Reading a binder for a viral structural protein, one mutant at a time

One arginine stands out at this site. It lies on a loop of the target, close to a tyrosine on a neighboring strand, and it offers a binder two things at once: a positive charge and a long side chain to rest against. Around it are an exposed strand, which a binder can extend by pairing backbone to backbone, and several loops. The target is a virion structural protein.

Target sequence: MSDTVTTIDDTELYPVDVSLPSSDLVYGLINHDNPPQNGEHVLTPELLVLGTPTTNQSAYERDTQITATATAKLTELDDYEGSTTLYYDRINIGAYLRNVAPILIDAPDATKMRDIWPIIKERFGLGLTAEEIVNDELNWDTVNGQLLRVVSSCLAWTGSVRILMKSRVPNLDDIIAIKELDGLKFFGQGVRASGEIYSYSRDTSDYGELLASLVTGTVISDVVVADLLAEMTADRWVLDDNAAPYNLYNAKVAFNGELGGRIPARAGYQYGIEIGLDENYCTAVGGPLIFYYNVDGHTASLQGRSPEEQG

The arginine is the target's Arg266, the tyrosine is Tyr292, and the exposed strand runs from Arg192 to Ile197. The binder is a small protein of 69 residues.

Starting binder sequence: MSNRFLVFRFTKRNPLTGEDLRVEVYYDEDEETLYVYMNGELILRVPAKHGRKYRIFIDLVREKVEVIA

In the starting model, the binder's Phe5 rests against Arg266 and Tyr292, while its Glu29 forms a salt bridge with Arg266. Residues 54, 56 and 58, on the binder's strand 5, pair through their backbones with the target's Ile197, Gly195 and Ala193. The binder's Lys53 reaches the target's Asp235 and Tyr246. No binding was measured for any of these proteins; the structures and the effects described are all the output of a structure prediction model.

Each mutant below is built on the reference, meaning the best design so far. At first, that is the starting binder.

The first mutant carries tyrosine 27 to methionine. Tyr27 sits on the binder's strand 2, where its side chain rests on the target's Ser199. Consider this mutation, which is predicted to leave binding about the same, so the starting binder remains the reference. Met27 makes no lasting contact with the target, but the binder's Leu60 gains a backbone hydrogen bond with the target's Val191. One contact goes and another arrives, which may be why little changes.

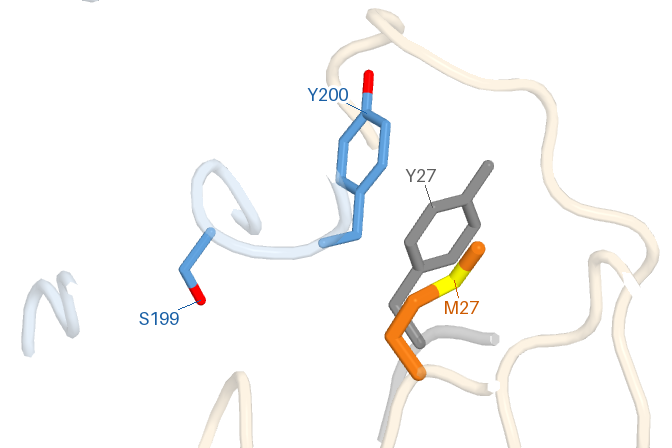
Close-up of tyrosine 27 to methionine, with the old side chain in gray, the new one in orange and the target's Ser199 and Tyr200 in blue. The close-ups each come from a single predicted structure, whose polar contacts are dashed; the text follows the consensus of the predictions, so the two can differ.

The next mutant combines phenylalanine 10 to leucine, tyrosine 27 to methionine and tyrosine 54 to histidine. Phe10, on strand 1, leans on the target's Ala193; Tyr27 touches Ser199; Tyr54 pairs through its backbone with Ile197. This variant is predicted to bind more strongly, and it becomes the reference. Leu10 makes only light contact with Ala193, Gly287 and Pro288, Met27 now sits against Tyr200, and His54 keeps its backbone pairing while also resting on Ile197. The binder's Lys53 gains a salt bridge with the target's Glu196, an attraction of opposite charges that may help. Since methionine 27 alone made little difference, the predicted gain seems to need at least one of the other two mutations, but nothing shows which.

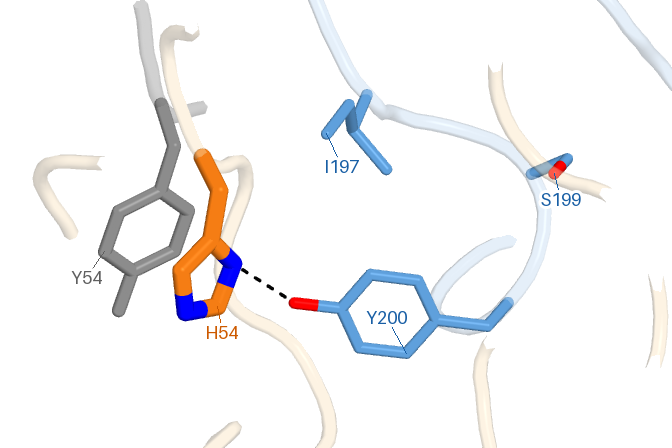
Close-up of tyrosine 54 to histidine, with the target's Ile197, Ser199 and Tyr200.

Next come lysine 49 to glutamate and isoleucine 56 to valine. Lys49, in a loop, only grazes the target's Tyr200. Ile56, on strand 5, pairs with Gly195 through its backbone and rests its side chain there too. Binding with these two mutations is predicted to hold at about the same level, and the reference stays as it was. Glu49 still only grazes Tyr200. Val56 keeps the backbone pairing and shifts its side-chain contact to Ile197. Valine is slightly smaller than isoleucine but just as greasy, which probably explains why the exchange is tolerated.

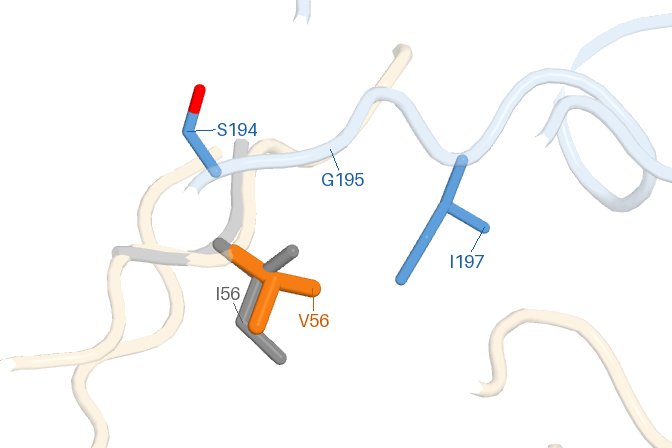
Close-up of isoleucine 56 to valine, with the target's Ser194, Gly195 and Ile197.

Another mutant joins leucine 6 to methionine, isoleucine 58 to valine and aspartate 59 to tyrosine. Leu6, on strand 1, nestles against the target's Pro264 and Ile290 and gives a backbone hydrogen bond to Tyr292. Ile58 pairs with Ala193 and also touches it with its side chain; Asp59 lightly brushes Val191 and Arg192. Predicted affinity of the binder for the target, with the reference as the yardstick, decreases greatly, and the reference is kept. Met6 holds all of its predecessor's contacts and Tyr59 changes little, but Val58 keeps only the backbone pairing. Elsewhere, the salt bridge between the binder's Lys53 and the target's Glu196 disappears. Losing that attraction of opposite charges may contribute, though the contacts don't fully explain so large a drop and the three mutations can't be separated.

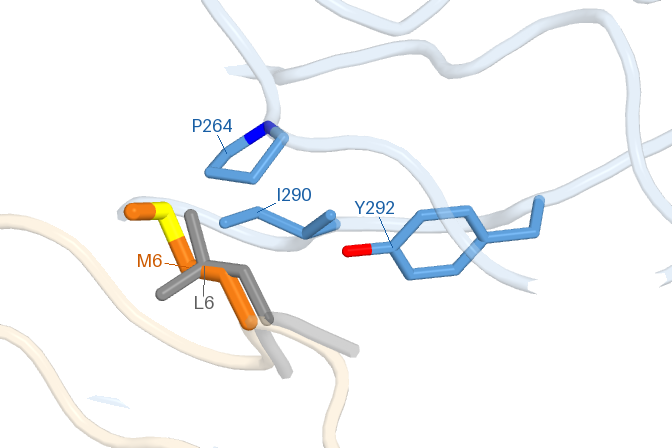
Close-up of leucine 6 to methionine, with the target's Pro264, Ile290 and Tyr292.

Now take phenylalanine 8 to glutamine with lysine 49 to valine. Phe8, on strand 1, lies against the target's Gly195, Ile197, Gly287 and Pro288, whereas Lys49 merely grazes Tyr200. Consider the pair, which is predicted to improve binding and becomes the reference. The Gln8 side chain hydrogen-bonds to the backbone of Glu196 and Pro288, and Val49 has no lasting contact. Nearby, the binder's Leu10 now rests on Gly287 and its Lys12 on Ala193. A polar glutamine can hydrogen-bond to exposed backbone where a phenylalanine side chain can't, a likely advantage here, although valine 49 came along with it.

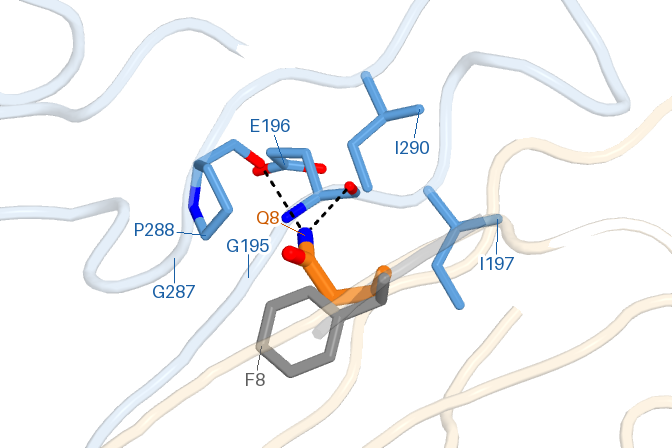
Close-up of phenylalanine 8 to glutamine, with the target's Gly195, Glu196, Ile197, Gly287, Pro288 and Ile290.

Glutamate 29 to lysine is a single mutation in a loop. In the reference, Glu29 holds a salt bridge with the target's Arg266. The lysine variant is predicted to bind less strongly, and the reference is retained. Lys29 now puts a positive charge near the positive Arg266, and the binder settles in a shifted position. Its Phe5 loses Ser199, and Gln8 loses its hydrogen bond to the backbone of Glu196. Repulsion between like charges is the likely reason.

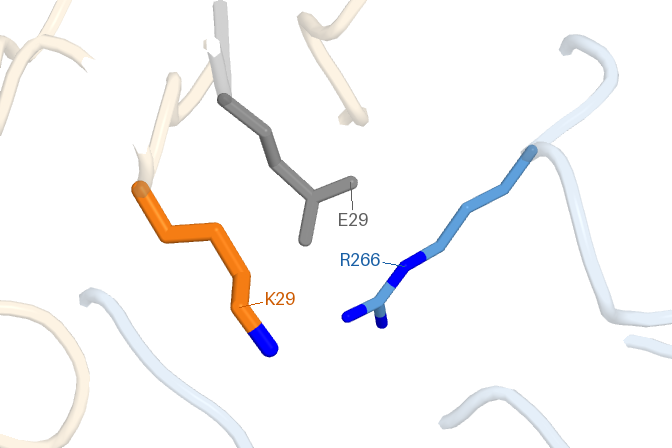
Close-up of glutamate 29 to lysine, with the target's Arg266.

The following mutant has leucine 10 to glutamine, leucine 16 to methionine and isoleucine 58 to methionine. Leu10 rests on the target's Gly287, Leu16 reaches Phe187 from a loop, and Ile58 pairs with Ala193 through its backbone. Binding with this trio is predicted to hold at about the same level, so the reference does not change. Gln10 still rests on Gly287 and Met16 loses Phe187, while Met58 keeps its pairing and adds side-chain contact with Ala193. That added contact may offset the lost one.

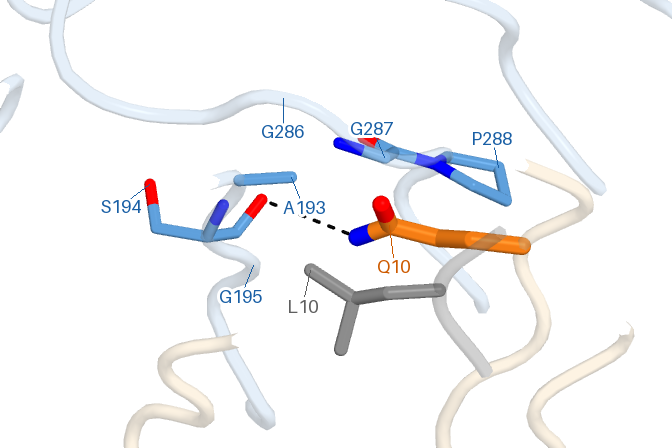
Close-up of leucine 10 to glutamine, with the target's Ala193, Ser194, Gly195, Gly286, Gly287 and Pro288.

Leucine 6 to isoleucine, histidine 54 to arginine and isoleucine 58 to phenylalanine are made together. Leu6 sits against Pro264 and Ile290 and hydrogen-bonds to Tyr292 through its backbone; His54 pairs with Ile197 and rests on it; Ile58 pairs with Ala193. Predicted affinity, relative to the reference, decreases greatly, and the reference stays. Ile6 loses Pro264, Arg54 keeps both of its contacts, and Phe58 adds contact with Ala193. The binder shifts, however, and its Phe5 trades Ser199 and Tyr200 for Ser201. The bulk of phenylalanine 58 may be hard to accommodate, but the change at position 6 could matter as much.

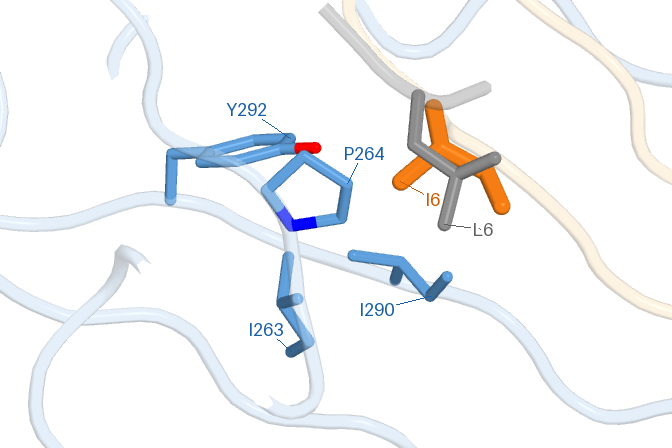
Close-up of leucine 6 to isoleucine, with the target's Ile263, Pro264, Ile290 and Tyr292.

Three loop mutations come next: alanine 48 to leucine, leucine 60 to isoleucine and arginine 62 to serine. Ala48 sits on the target's Tyr200, Leu60 pairs with Val191 and also rests on it, and Arg62 has no lasting contact. Consider the set, which is predicted to worsen binding and leaves the reference in place. Ile60 keeps both of its contacts and Ser62 makes none, but Leu48 loses Tyr200, and the binder's Phe5 loses Ser199. Leucine may simply be too large for the spot where alanine meets Tyr200.

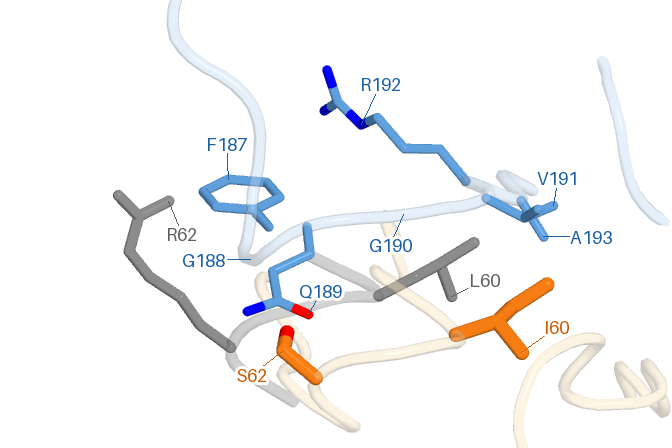
Close-up of leucine 60 to isoleucine and arginine 62 to serine, with the target's Phe187, Gly188, Gln189, Gly190, Val191, Arg192 and Ala193.

Glutamate 29 to leucine is paired with isoleucine 56 to threonine. Glu29 has its salt bridge with Arg266, and Ile56 pairs with Gly195 and rests on it. The double variant is predicted to bind far less strongly, and the reference is unchanged. The model no longer places the binder with any certainty, so there are no new contacts to interpret. Leucine has no charge to offer Arg266, which may contribute, but the threonine may be at fault too.

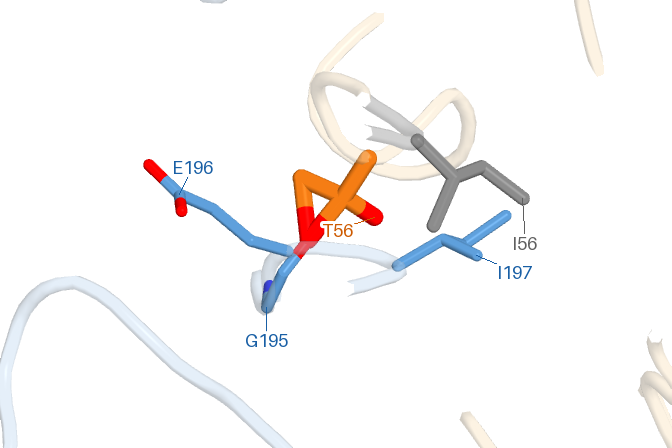
Close-up of isoleucine 56 to threonine, with the target's Gly195, Glu196 and Ile197.

Leucine 6 to alanine stands alone. Leu6 contacts Pro264 and Ile290 with its side chain and Tyr292 with its backbone. Binding with this mutation is predicted to worsen, and the reference holds. Ala6 keeps the backbone hydrogen bond but loses both side-chain contacts. The binder's Phe5 also loses Ser199, and its Glu29 loses the salt bridge with Arg266. Alanine is probably too small to fill leucine's place.

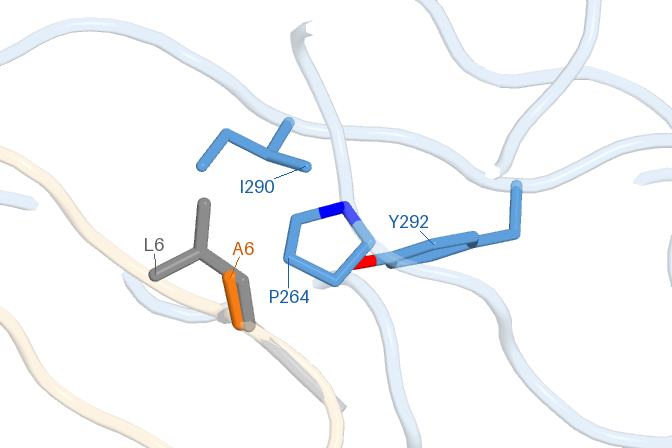
Close-up of leucine 6 to alanine, with the target's Pro264, Ile290 and Tyr292.

Isoleucine 58 to glycine is another single mutation, at the strand 5 residue that pairs with the target's Ala193. Predicted affinity, against the reference, decreases greatly, and the reference is kept. Gly58 loses the pairing and only brushes Ala193 and Ser194, and the whole binder shifts. Its Leu10 lets go of Gly287, and Gln8 loses its hydrogen bond to the backbone of Glu196. Glycine has no side chain and is very flexible, so it may hold a strand poorly.

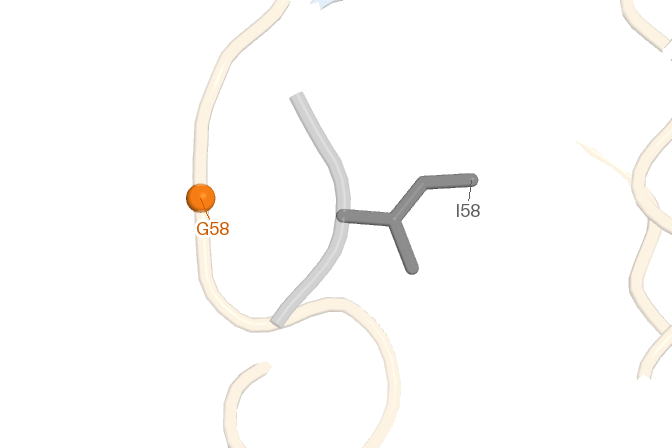
Close-up of isoleucine 58 to glycine, with the old binder laid onto the new pose and no target residue close enough to be drawn.

The next trio is leucine 16 to aspartate, alanine 48 to isoleucine and histidine 54 to phenylalanine. Leu16 contacts Phe187, Ala48 sits on Tyr200, and His54 pairs with Ile197 and rests on it. Consider this combination, which is predicted to worsen binding greatly; the reference stays. Phe54 keeps both contacts, but Asp16 and Ile48 make none that last. The binder shifts and loses, among others, the salt bridge between its Glu29 and Arg266. A charged aspartate is a poor partner for the greasy Phe187, one possible reason among three mutations.

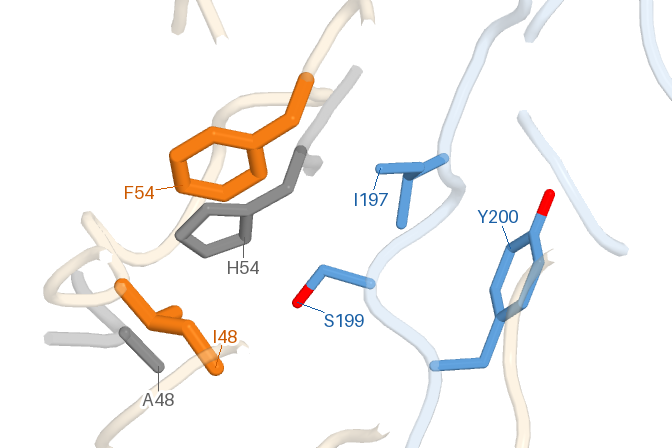
Close-up of histidine 54 to phenylalanine and alanine 48 to isoleucine, with the target's Ile197, Ser199 and Tyr200.

Phenylalanine 5 to isoleucine joins aspartate 59 to serine and valine 61 to tyrosine. Phe5 touches Ser199, Tyr200, Arg266 and Tyr292; Asp59 brushes Val191; Val61 rests on Gly188. This variant is predicted to bind far less strongly, and the reference remains. The binder's placement is too uncertain for its contacts to be read. Isoleucine lacks phenylalanine's broad aromatic ring, a plausible cause, but the other two mutations keep it from being settled.

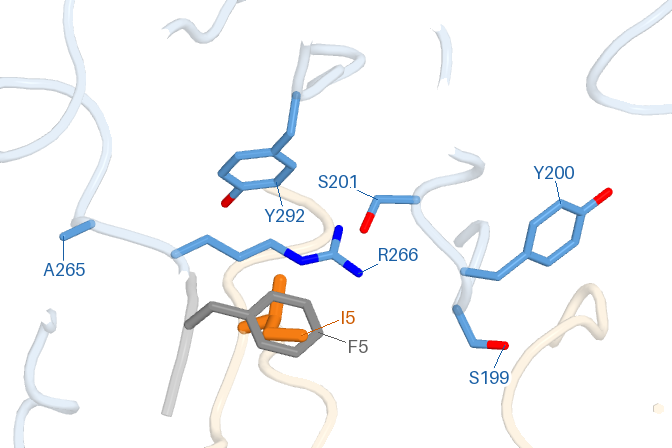
Close-up of phenylalanine 5 to isoleucine, with the target's Ser199, Tyr200, Ser201, Ala265, Arg266 and Tyr292.

Glutamate 66 to lysine is made by itself on strand 6, where Glu66 has no lasting contact with the target. Binding with this mutation is predicted to improve, and the mutant becomes the reference. Lys66 has no lasting contact either. Elsewhere, the binder's Glu29 gains hydrogen bonds to Ser201, Gln8 exchanges its hydrogen bond to the backbone of Glu196 for contact with Ile197, and Phe5 loses Ser199 and Tyr200. These mixed changes don't explain the gain.

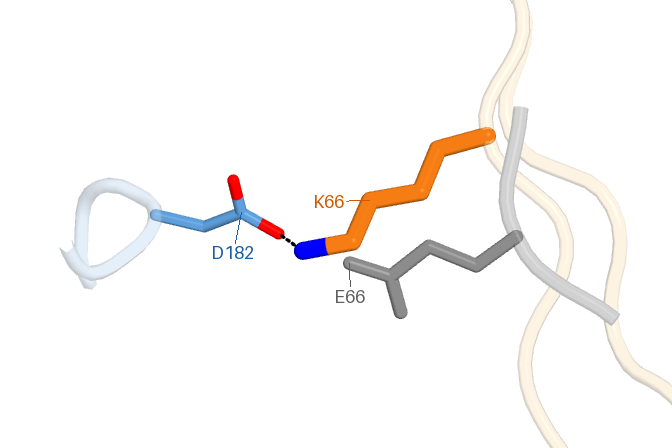
Close-up of glutamate 66 to lysine, with the target's Asp182.

On this new reference, valine 25 to isoleucine, lysine 53 to arginine and lysine 66 to proline are combined. Val25 grazes Ile197. Lys53 has salt bridges with Glu196 and Asp235, a hydrogen bond to Tyr246 and contact with Tyr198. Lys66 touches nothing steadily. Predicted affinity, relative to the reference, decreases greatly, so the reference stays. Ile25 gains firmer contact with Ile197, Arg53 keeps all of its predecessor's interactions, and Pro66 makes no lasting contact. Yet the binder shifts, and its Met27 loses Tyr200. Proline often disrupts strands, so it is a reasonable suspect on strand 6, though not an isolated one.

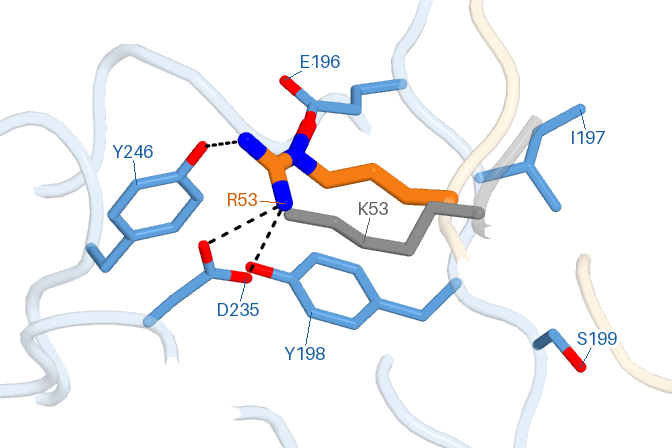
Close-up of lysine 53 to arginine, with the target's Glu196, Ile197, Tyr198, Ser199, Asp235 and Tyr246.

Leucine 34 to tyrosine, aspartate 59 to glutamate and lysine 66 to aspartate form another trio. Leu34, on strand 3, rests on Ser199; Asp59 brushes Val191 and Arg192; Lys66 has no lasting contact. Consider the three together, which are predicted to worsen binding greatly, leaving the reference as it was. Tyr34 adds contact with Ile197 and Glu59 forms a salt bridge with Arg192, while Asp66 touches nothing steadily. Still, the binder shifts and Met27 again loses Tyr200. Aspartate restores a negative charge at position 66, where replacing one was predicted to help; that may count against it.

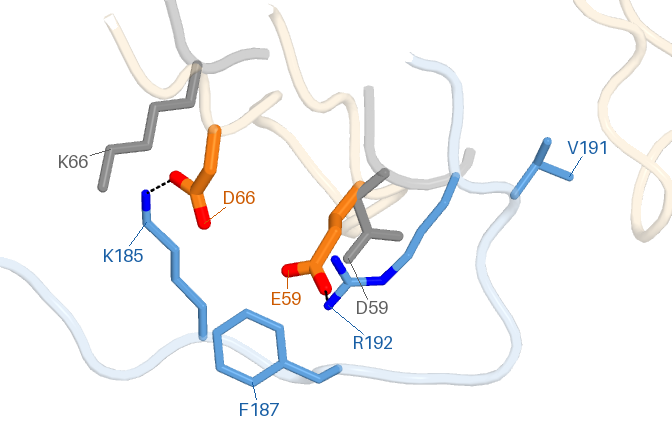
Close-up of aspartate 59 to glutamate and lysine 66 to aspartate, with the old binder laid onto the new pose and the target's Lys185, Phe187, Val191 and Arg192.

The best design overall is therefore the glutamate 66 to lysine mutant, predicted to bind far better than the starting binder. It differs from the start by Gln8, Leu10, Met27, Val49, His54 and Lys66.

Best binder sequence: MSNRFLVQRLTKRNPLTGEDLRVEVYMDEDEETLYVYMNGELILRVPAVHGRKHRIFIDLVREKVKVIA

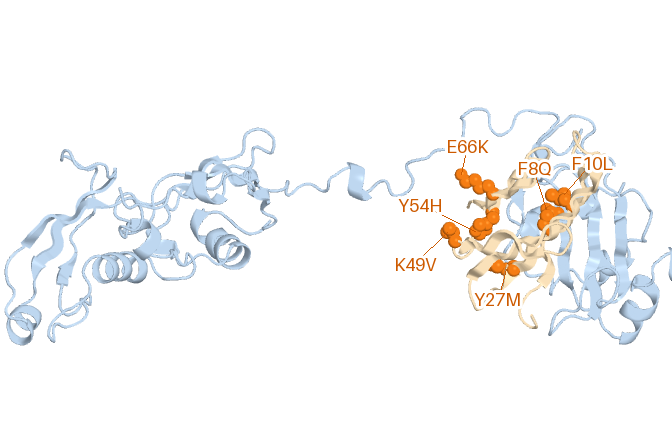
The whole complex of the best design, with the target in pale blue, the binder in pale orange and the side chains that differ from the start as orange spheres.

What does this target want from a binder? The predictions favor a strand that pairs with the target's exposed strand from Ala193 to Ile197. Within it, position 58 needs a side chain that supports the strand: isoleucine serves, methionine appears tolerated, and glycine alone is strongly disfavored. Valine and phenylalanine there appear only in poor combinations. Position 56 accepts isoleucine or valine; threonine is doubtful.

On strand 1, the predictions favor leucine at position 6, facing Pro264 and Ile290, since alanine alone is expected to cost binding. Methionine and isoleucine remain unresolved. An aromatic residue at position 5 looks sensible beside Arg266 and Tyr292, though its replacement was never tested alone. Glutamine at position 8 is promising, with the same caution.

Charge deserves care. Position 29 favors glutamate, near Arg266 and Ser201, and lysine there is disfavored. Lysine 53 suits the acidic Glu196 and Asp235; arginine preserves those contacts but was tested only in a poor combination. At position 66, away from steady contact, lysine is favored over glutamate for reasons the contacts don't reveal, and proline and aspartate are best avoided for now. A small alanine at position 48 keeps its place on Tyr200, which leucine and isoleucine both lose. Finally, good local contacts are not enough: several mutants keep or even gain them while the binder as a whole shifts and predicted binding falls.